The surface this binder covers is made of exposed strands, a neighbouring loop and a patch near the target's N-terminus, with charged side chains set among small nonpolar ones. The target is an abasic site processing protein from Burkholderiales, possibly a single domain of it, and the binder is a 116-residue nanobody.

Target sequence: MCNRYETPDELAVQRYWQVGRQDATAPWPRGVFPRAPGPFIRRAREAAGYERELVVGQWGLIPWFAKEAKLKYPTNNARSEELEQKASYKEPWKRGQRCIIPAATFDEPNWETGHNVWWRFRRTDGDPWGLAGLWNTWTDKATGEVLESYTMLTINADEHPLMRRMHKPDPKASADHPDKRSVIPLDPSDFDRWLEGTPAQARALLRLAPVEVFDAGPASD

Starting binder sequence: QVQLVESGGGLVQPRGSLRLSCAASGFTLSDAVNSWYRQAPGKEREMVSTILSLSGRTNYSDSVKGRFTISRDNAKNTVYLHMNSLKPEDTAVYYCNAKDFDLDPWGQGTQVTVSS

Structure prediction before any mutation:
């Protein structure tokens, strides 16, 4: 599961996706960890078309039924195969609350050496990642505050030559079905269809990116 | 203050060799995708070779594959294009580029002329 990534700076996001901020938005950190604020791009709510908007929210989706914003379980990743079965994600998915998560890089643990070596992932063309996600707007009943949040979608990567190499082996999984996960980089030509398409059109876009899209290796710190 | 400076161009005989250099200042070259492009008179600019940031994987256009080699020296913050078996068709201005989502600098170019 992806638990850290770096964002492009705000001007790069605005330029690449042709978006502006909707209101006074808090800054976000370059390095985003679970529950930290981060940027996401969605279809503008009141748009008379296909306008996009840049929103800052928590990386960790707050579902409609939450009694407080701080959940007792992580929601920064969601398995795309299970969205309709999971209470936290089924309503956002049914309502078409899809987003694009801009990322400069994302990191995944690699345990091939017997201990964790962080691997970093960039696009081969130098452009930012657009990662598939879901968003939700939650209202704190005690304060009336409206909070934005998002989750990063993942997909099974057991057959992906690169992504299958990541993460610690699950001792409960078989060698034939290791349950490896990948984030879902969207093809730039699919951004509008992801944000604005039908649920069936959007589900067709939940697929592994070709190996050739990834520039990956051990992170140097 | 971000800058790329090419050097090493010149006049060379057919089947000859040249090494082009591209020195970067104001940023770390290996944080970007580094590329060589060329533009011959009357033609569009075309990609020649690329070296990736993290993996160091290289790619070449079909027209130069097997003859040209891209390399990067991180200690010198410099990318090279080693050109062998040069042909008159390789005559062009060669540009280096470094692309990251925040940066996309280009060099001013260096002329390579292969005599006929």
């Amino acid at each position: 599961m992806c638990n850290r990534y770096e964002t492009p700076d705000e001007l790069a996001v605005q330029r690449y996706w042709q978006v502006g901020r909707q209101d006074a938005t808090a800054p976000w950190p370059r390095g985003v960890f679970p529950r930290a604020p981060g940027p996401f791009i969605r279809r503008a709510r009141e748009a008379a078309g296909y306008e996009r908007e840049l929103v800052v929210g928590q990386w960790g989706l707050i579902p409609w039924f939450a009694k407080e914003a701080k959940l007792k379980y992580p929601t920064n990743n969601a398995r795309s195969e299970e969205l309709e079965q999971k209470a936290s994600y089924k309503e956002p998915w049914k309502r078409g609350q899809r987003c694009i998560i801009p990322a400069a890089t994302f990191d995944e643990p690699n345990w091939e050496t017997g201990h964790n070596v962080w691997w970093r992932f960039r696009r081969t063309d130098g452009d930012p990642w657009g990662l598939a996600g879901l968003w939700n707007t939650w209202t704190d009943k005690a304060t009336g505050e409206v909070l934005e949040s998002y989750t990063m979608l993942t997909i099974n990567a057991d057959e992906h030559p690169l992504m299958r190499r990541m993460h610690k082996p699950d001792p409960k999984a078989s060698a034939d079905h290791p349950d490896k996960r990948s984030v879902i980089p969207l093809d730039p030509s699919d951004f509008d269809r992801w944000l604005e398409g039908t649920p069936a059109q959007a589900r067709a876009l939940l697929r592994l990116a070709p190996v050739e899209v990834f520039d990956a290796g051990p992170a140097s710190d | 203050q971000v800058q790329l400076v090419e050097s090493g161009g010149g006049l060379v005989q057919p089947r000859g060799s040249l090494r082009l250099s591209c020195a970067a200042s104001g940023f770390t070259l290996s944080d970007a995708v580094n590329s060589w492009y060329r533009q011959a008179p009357g033609k569009e600019r075309e990609m020649v070779s690329t070296i990736l940031s993290l993996s160091g994987r290289t790619n070449y256009s079909d027209s130069v594959k097997g003859r040209f080699t891209i390399s990067r020296d991180n200690a010198k913050n410099t990318v090279y294009l080693h050109m062998n078996s040069l042909k008159p068709e390789d005559t062009a201005v060669y540009y280096c580029n470094a692309k990251d989502f925040d940066l996309d600098p280009w060099g001013q170019g260096t002329q390579v002329t292969v005599s006929s």

Every structure here is computed, and every verdict on binding is a prediction drawn from the modelled interface, not a measurement. Numbering runs sequentially along each chain, without an antibody scheme.

At the start, binder residues L52 to S55 in CDR2 gather around target D215. In CDR3, binder K99 pairs with target D127, while binder F101 rests against target P8, A104, R122 and P128. Each trial mutates the reference, meaning the best binder so far.

Q: Is the combination D31N, S53N, S55K and D102T favourable for binding the target?

A: No, it is predicted to be strongly unfavourable. In the reference, binder D31 hydrogen-bonds to target R122, binder S53 and S55 to target D215, and binder D102 lies near target D9. The variant cannot be placed reliably, so no single mutation can be blamed. The starting design remains the reference.

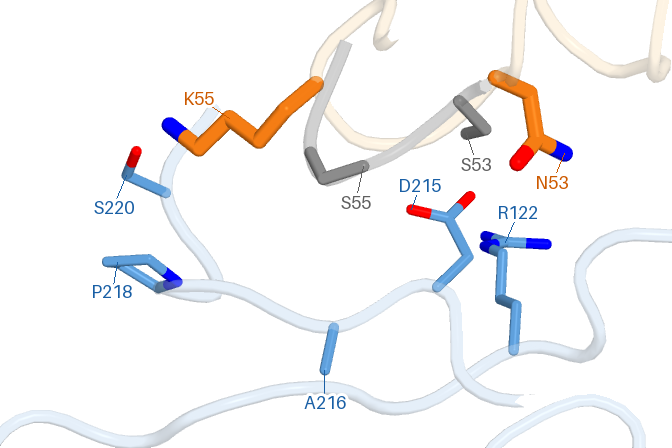
S55K and S53N near target R122, D215 and A216, with old side chains in gray, new ones in orange and target residues in blue. Only one of the repeated predictions is pictured each time, with dashes for its possible hydrogen bonds; the text counts only contacts that most of the models share.

Q: True or false: the variant with D100N and D104N binds less tightly than the reference.

A: False; it is predicted to bind more tightly. Binder residue 100 gives up a salt bridge with target R122 and only grazes target G126, while binder residue 104 has no lasting contact before or after. Binder D31 gains a salt bridge and binder S53 a hydrogen bond, both with target R122, so removing CDR3 charge may free that arginine for other partners. Both mutations are carried forward.

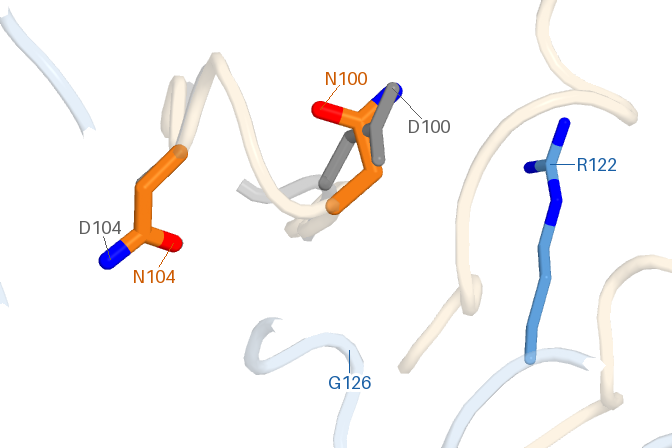
D100N and D104N with target R122 and G126.

Q: Should I expect D31S, L52F, R57D and D102T together to leave binding intact, or change it?

A: Expect a large change for the worse. The mutations remove the binder's acidic partners for target R122 and R30, enlarge the side chain beside target T124 and D215, and put an acid near target E212. Any of these could contribute, but there is no dependable bound structure to check. The reference stands.

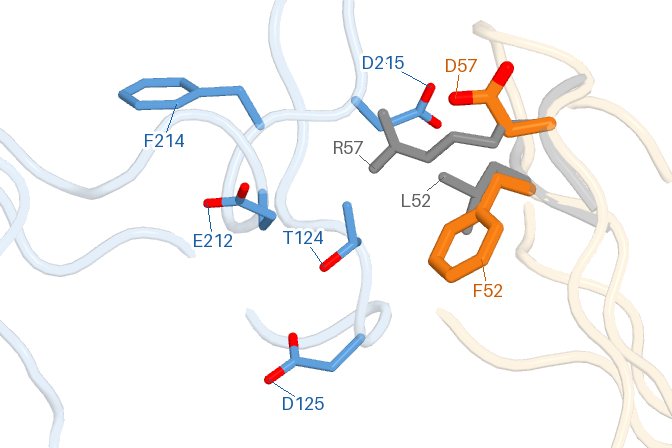
L52F and R57D, overlaid on the reference pose, near target T124, E212, F214 and D215.

Q: Is the set V33I, S53D, L54E and S55P harmful or helpful?

A: Very harmful, by prediction, and it is dropped. Binder V33 is peripheral, but binder L54 lies across target R120, F121 and R122, and the binder backbone from 53 to 55 bonds to target D215. The variant's placement is uncertain. Plausibly the new acids repel that aspartate, while proline removes a backbone hydrogen-bond donor.

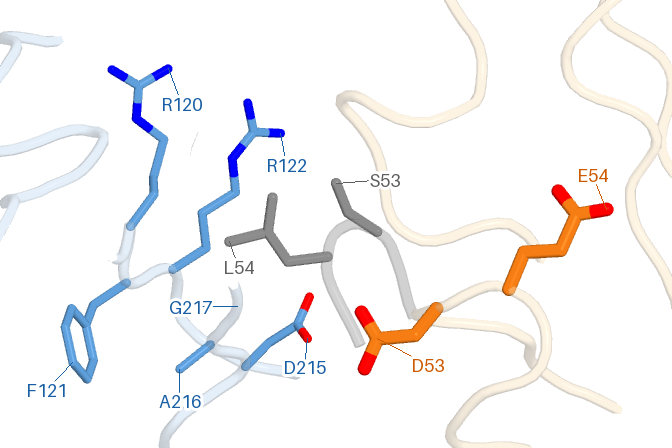
L54E and S53D, overlaid on the reference pose, near target R120, F121, R122 and D215.

Q: Quick sanity check on A32D: gain, loss, or wash?

A: A predicted loss, so alanine stays. This CDR1 position only brushes target R122 with either side chain, and the contacts do not explain the result.

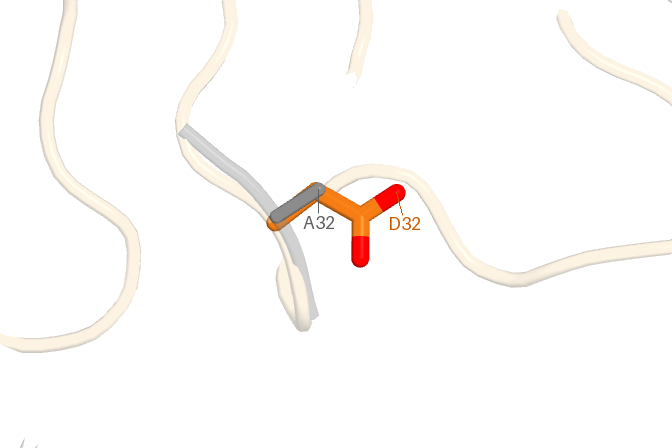
A32D, with no target residue close enough to be drawn.

Q: If the reference acquires F101Y, which direction does binding move?

A: Upward, the prediction says. Binder Y101 keeps the contacts with target P8, A104 and P128 and the backbone-to-backbone hydrogen bond with target G126. Unlike phenylalanine in the current reference, it also leans on target R122 and hydrogen-bonds to it, which suggests the hydroxyl suits this polar rim. F101Y joins the reference.

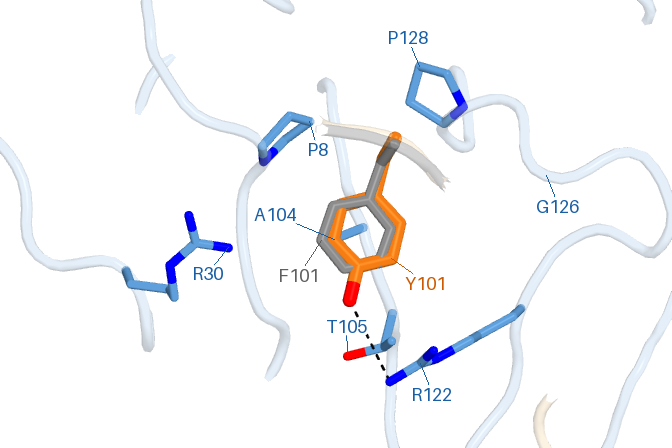
F101Y among target P8, A104, R122, G126 and P128.

Q: Could you say whether K99E is a favourable change?

A: It is not; predicted binding is far weaker. Binder K99 lies against target G126 and forms a salt bridge with target D127. The glutamate variant has no convincing placement, probably because reversing the charge turns attraction into repulsion. Lysine is retained.

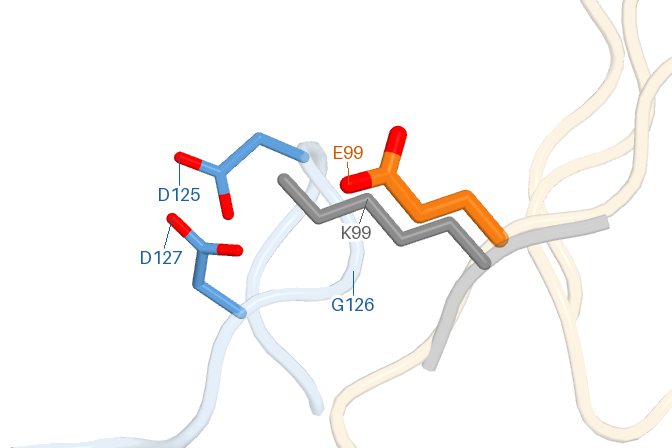
K99E beside target D125, G126 and D127.

Q: True or false: the L52T variant binds less tightly than the reference.

A: False; predicted binding is roughly equal. Threonine trades leucine's packing against target T124 and D215 for a hydrogen bond to the latter. Binder R57 gains hydrogen bonds to target T124 and E212, while binder D31 and Y101 lose theirs to target R122. Such shifts seem to cancel, and the reference keeps leucine.

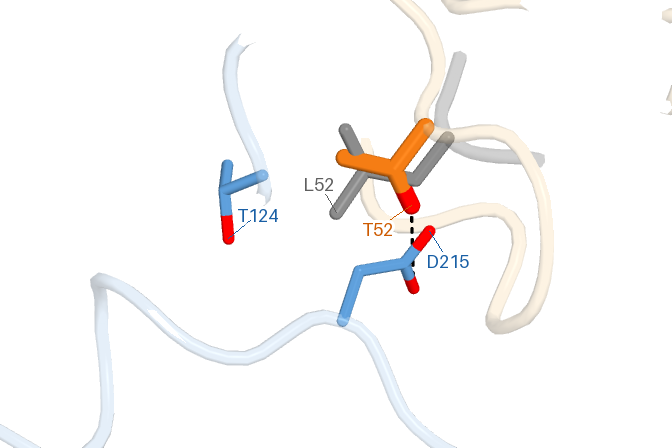
L52T beside target T124 and D215.

Q: Should I expect L52D with S55F to leave binding intact, or change it?

A: Change it, much for the worse in the prediction. Binder D52 sets a negative charge beside target D215, and binder F55 keeps only the backbone bond to that residue, lacking serine's hydroxyl. Binder Y101 also loses its hold on target R122. Repulsion and lost hydrogen bonding are both plausible causes, and neither mutation is kept.

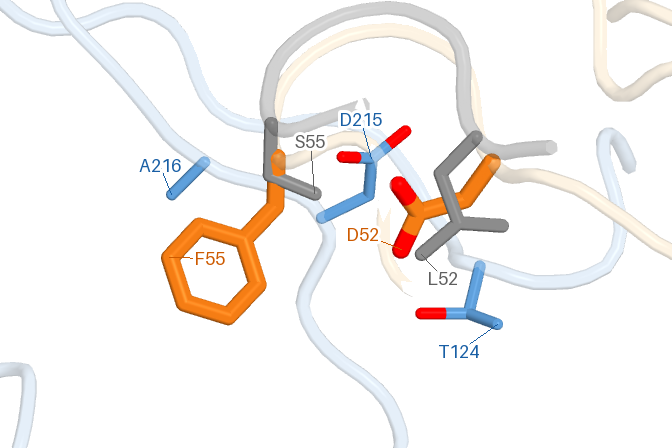
S55F and L52D near target T124, D215 and A216.

Q: Is combining L52T, G56E, Y101S and L103D harmful or helpful?

A: Helpful, as modelled. Binder T52 hydrogen-bonds to target D215, and binder R57 again reaches target T124 and the backbone of target E212. Binder S101 lets go of target R122 but still meets target P8, A104, P128 and G126, so a ring appears dispensable. Binder positions 56 and 103 make no persistent contact before or after. The contacts single out no cause for the gain, and all four mutations enter the reference.

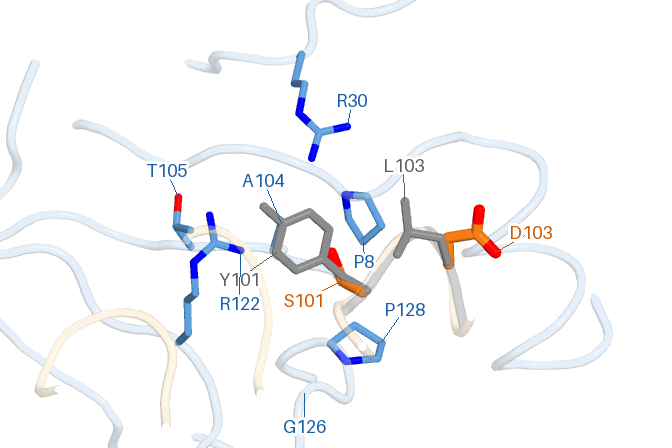
Y101S and L103D with target P8, A104, R122, G126 and P128.

Q: Quick check on S53N with R57F: gain, loss, or wash?

A: A computed loss. Binder N53 preserves serine's hydrogen bonds and presses against target R122, while binder D31 loses its links to that arginine. Binder F57 cannot supply the hydrogen bonds to target T124 and E212. Either mutation could be responsible, and the reference is unchanged.

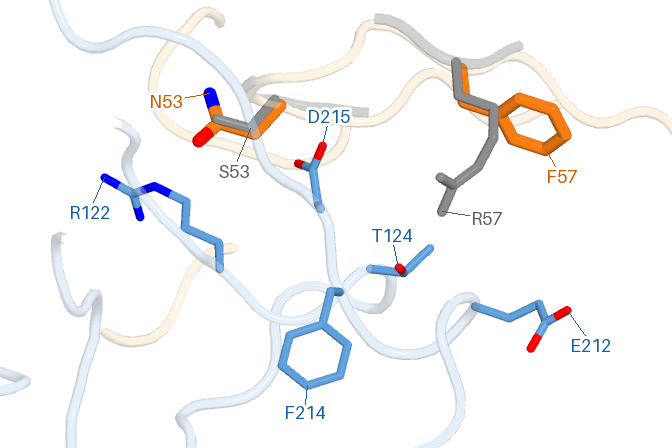
S53N and R57F near target R122, T124, E212 and D215.

Q: Suppose the reference acquires D31E, V33S, S55H and D102N. Which way does binding move?

A: Sharply downward, by prediction. Binder E31 and N102 lack the former salt bridges to target R122 and R30 respectively, and binder H55 lacks serine's side-chain bond to target D215. New hydrogen bonds, from binder S33 to the target T124 backbone and from binder N102 to target R15, apparently do not compensate. The set is discarded.

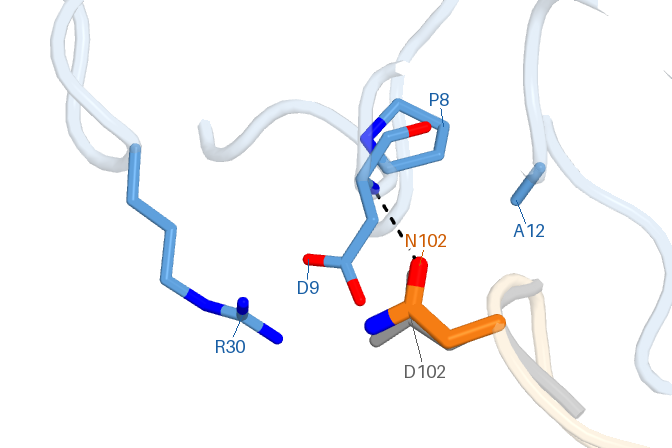
D102N near target P8, D9, A12 and R30.

Q: Would you call S53W a favourable change for binding?

A: No, it is predicted to be unfavourable. Tryptophan spreads over target R122, G126 and D215 and bonds to the target R123 backbone. However, serine's hydrogen bond to target R122 goes, binder D31 and T52 lose hydrogen bonds, and binder L54 leaves target F121. The bulk seems to unsettle its neighbours, and serine stays.

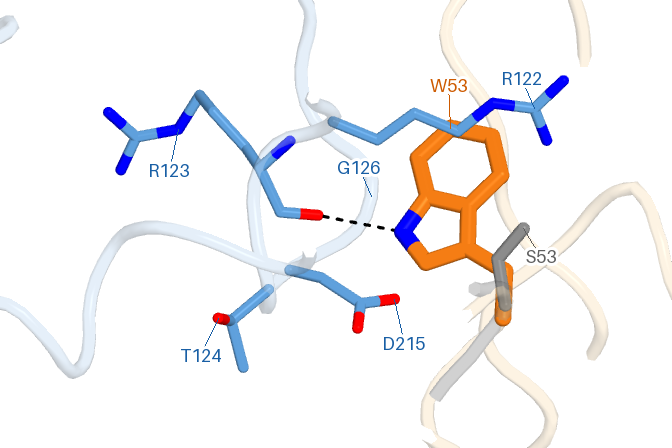
S53W among target R122, R123, G126 and D215.

Q: True or false: the variant with T52L and D103I binds less tightly than the reference.

A: False; modelled binding is about the same. Leucine restores packing against target T124, at the expense of threonine's hydrogen bond to target D215 and those made by binder R57. Binder residue 103 still has no regular partner. This again looks like an even trade, and the reference holds.

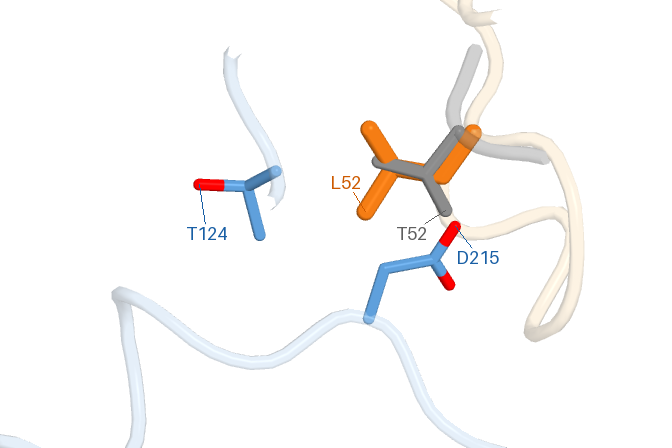
T52L beside target T124 and D215.

Q: Should I expect V33K, T52L, S101Y and D102R to leave binding intact, or change it?

A: Expect a change for the worse. Binder R102 forms a salt bridge with target D9, but aspartate's bond to that residue's backbone and its bridge to target R30 disappear, as do the hydrogen bonds of binder R57. Binder K33 stays marginal, binder L52 regains target T124, and binder Y101 adds target A12. The effects cannot be separated, and none of the mutations is kept.

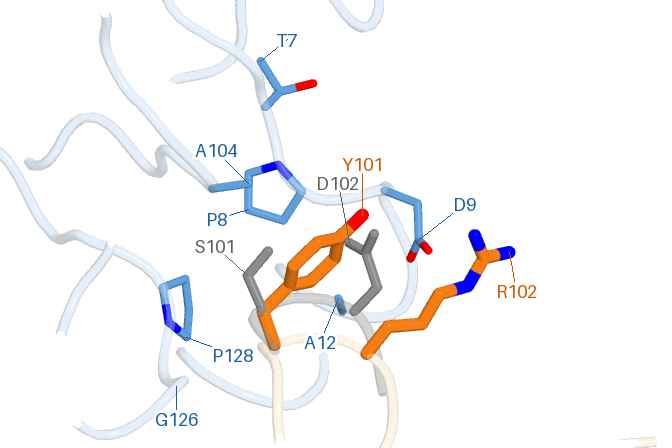
S101Y and D102R near target P8, D9, A12, A104 and P128.

Q: Is D31Q harmful or helpful?

A: Neither, according to the prediction. Glutamine loses the salt bridge with target R122 but keeps the backbone hydrogen bond, suggesting that charge at this CDR1 position adds little. The reference retains aspartate.

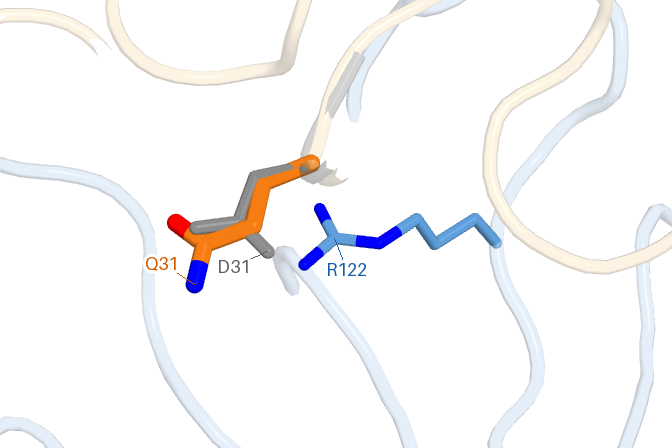
D31Q beside target R122.

Q: Quick sanity check on D102K: gain, loss, or wash?

A: A predicted loss. Binder D102 sits close to the like charge of target D9, yet it bonds to that residue's backbone and pairs with target R30. Lysine merely skims target D9 and R15, so the lost interactions seem to outweigh any relief from repulsion. Aspartate stays.

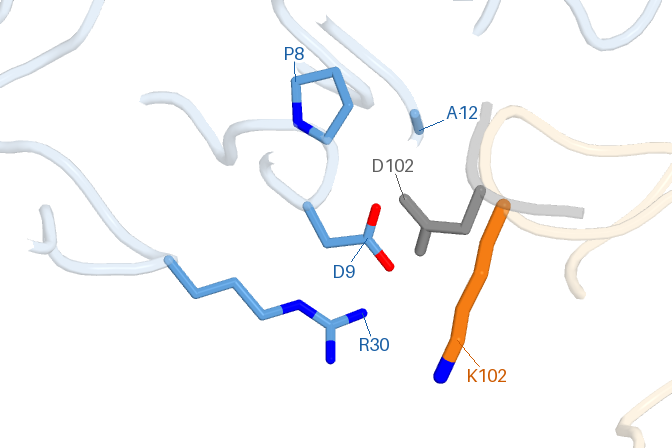
D102K near target P8, D9, A12 and R30.

The best design overall carries L52T, G56E, D100N, F101S, L103D and D104N relative to the start. It is predicted to bind far better than the starting design, and its interface is modelled with confidence.

Final binder sequence: QVQLVESGGGLVQPRGSLRLSCAASGFTLSDAVNSWYRQAPGKEREMVSTITSLSERTNYSDSVKGRFTISRDNAKNTVYLHMNSLKPEDTAVYYCNAKNSDDNPWGQGTQVTVSS

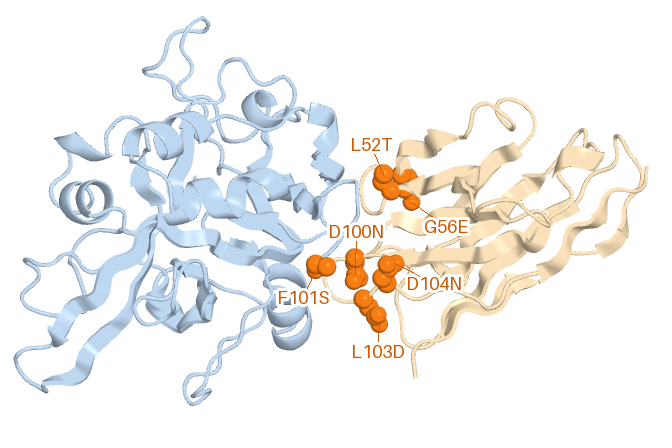
The whole final complex, with the target in pale blue, the binder in pale orange and side chains that differ from the start as orange spheres.

Against this target, the predictions favour a compact CDR2 that surrounds target D215 with hydrogen bonds. That means serine at binder positions 53 and 55, with binder L54 lying along target R120 to R122, although 54 and 55 are never mutated alone. Binder position 52 accepts leucine or threonine, the latter accompanied by hydrogen bonds from binder R57.

In CDR3, they favour binder K99 opposite target D127, binder D102 opposite target R30, and asparagines at binder 100 and 104, tested as a pair. Binder position 101 consistently covers target P8, A104 and P128 and bonds to the target G126 backbone; tyrosine improves on phenylalanine there, and serine serves in the best design. Binder position 31 appears to need no charge.

The changes to avoid, on these predictions, are charge reversal at binder 99 or 102, aspartate at 32 and tryptophan at 53. Combined mutations also caution against acids at binder 52 to 54, close to target D215, and against replacing binder S55.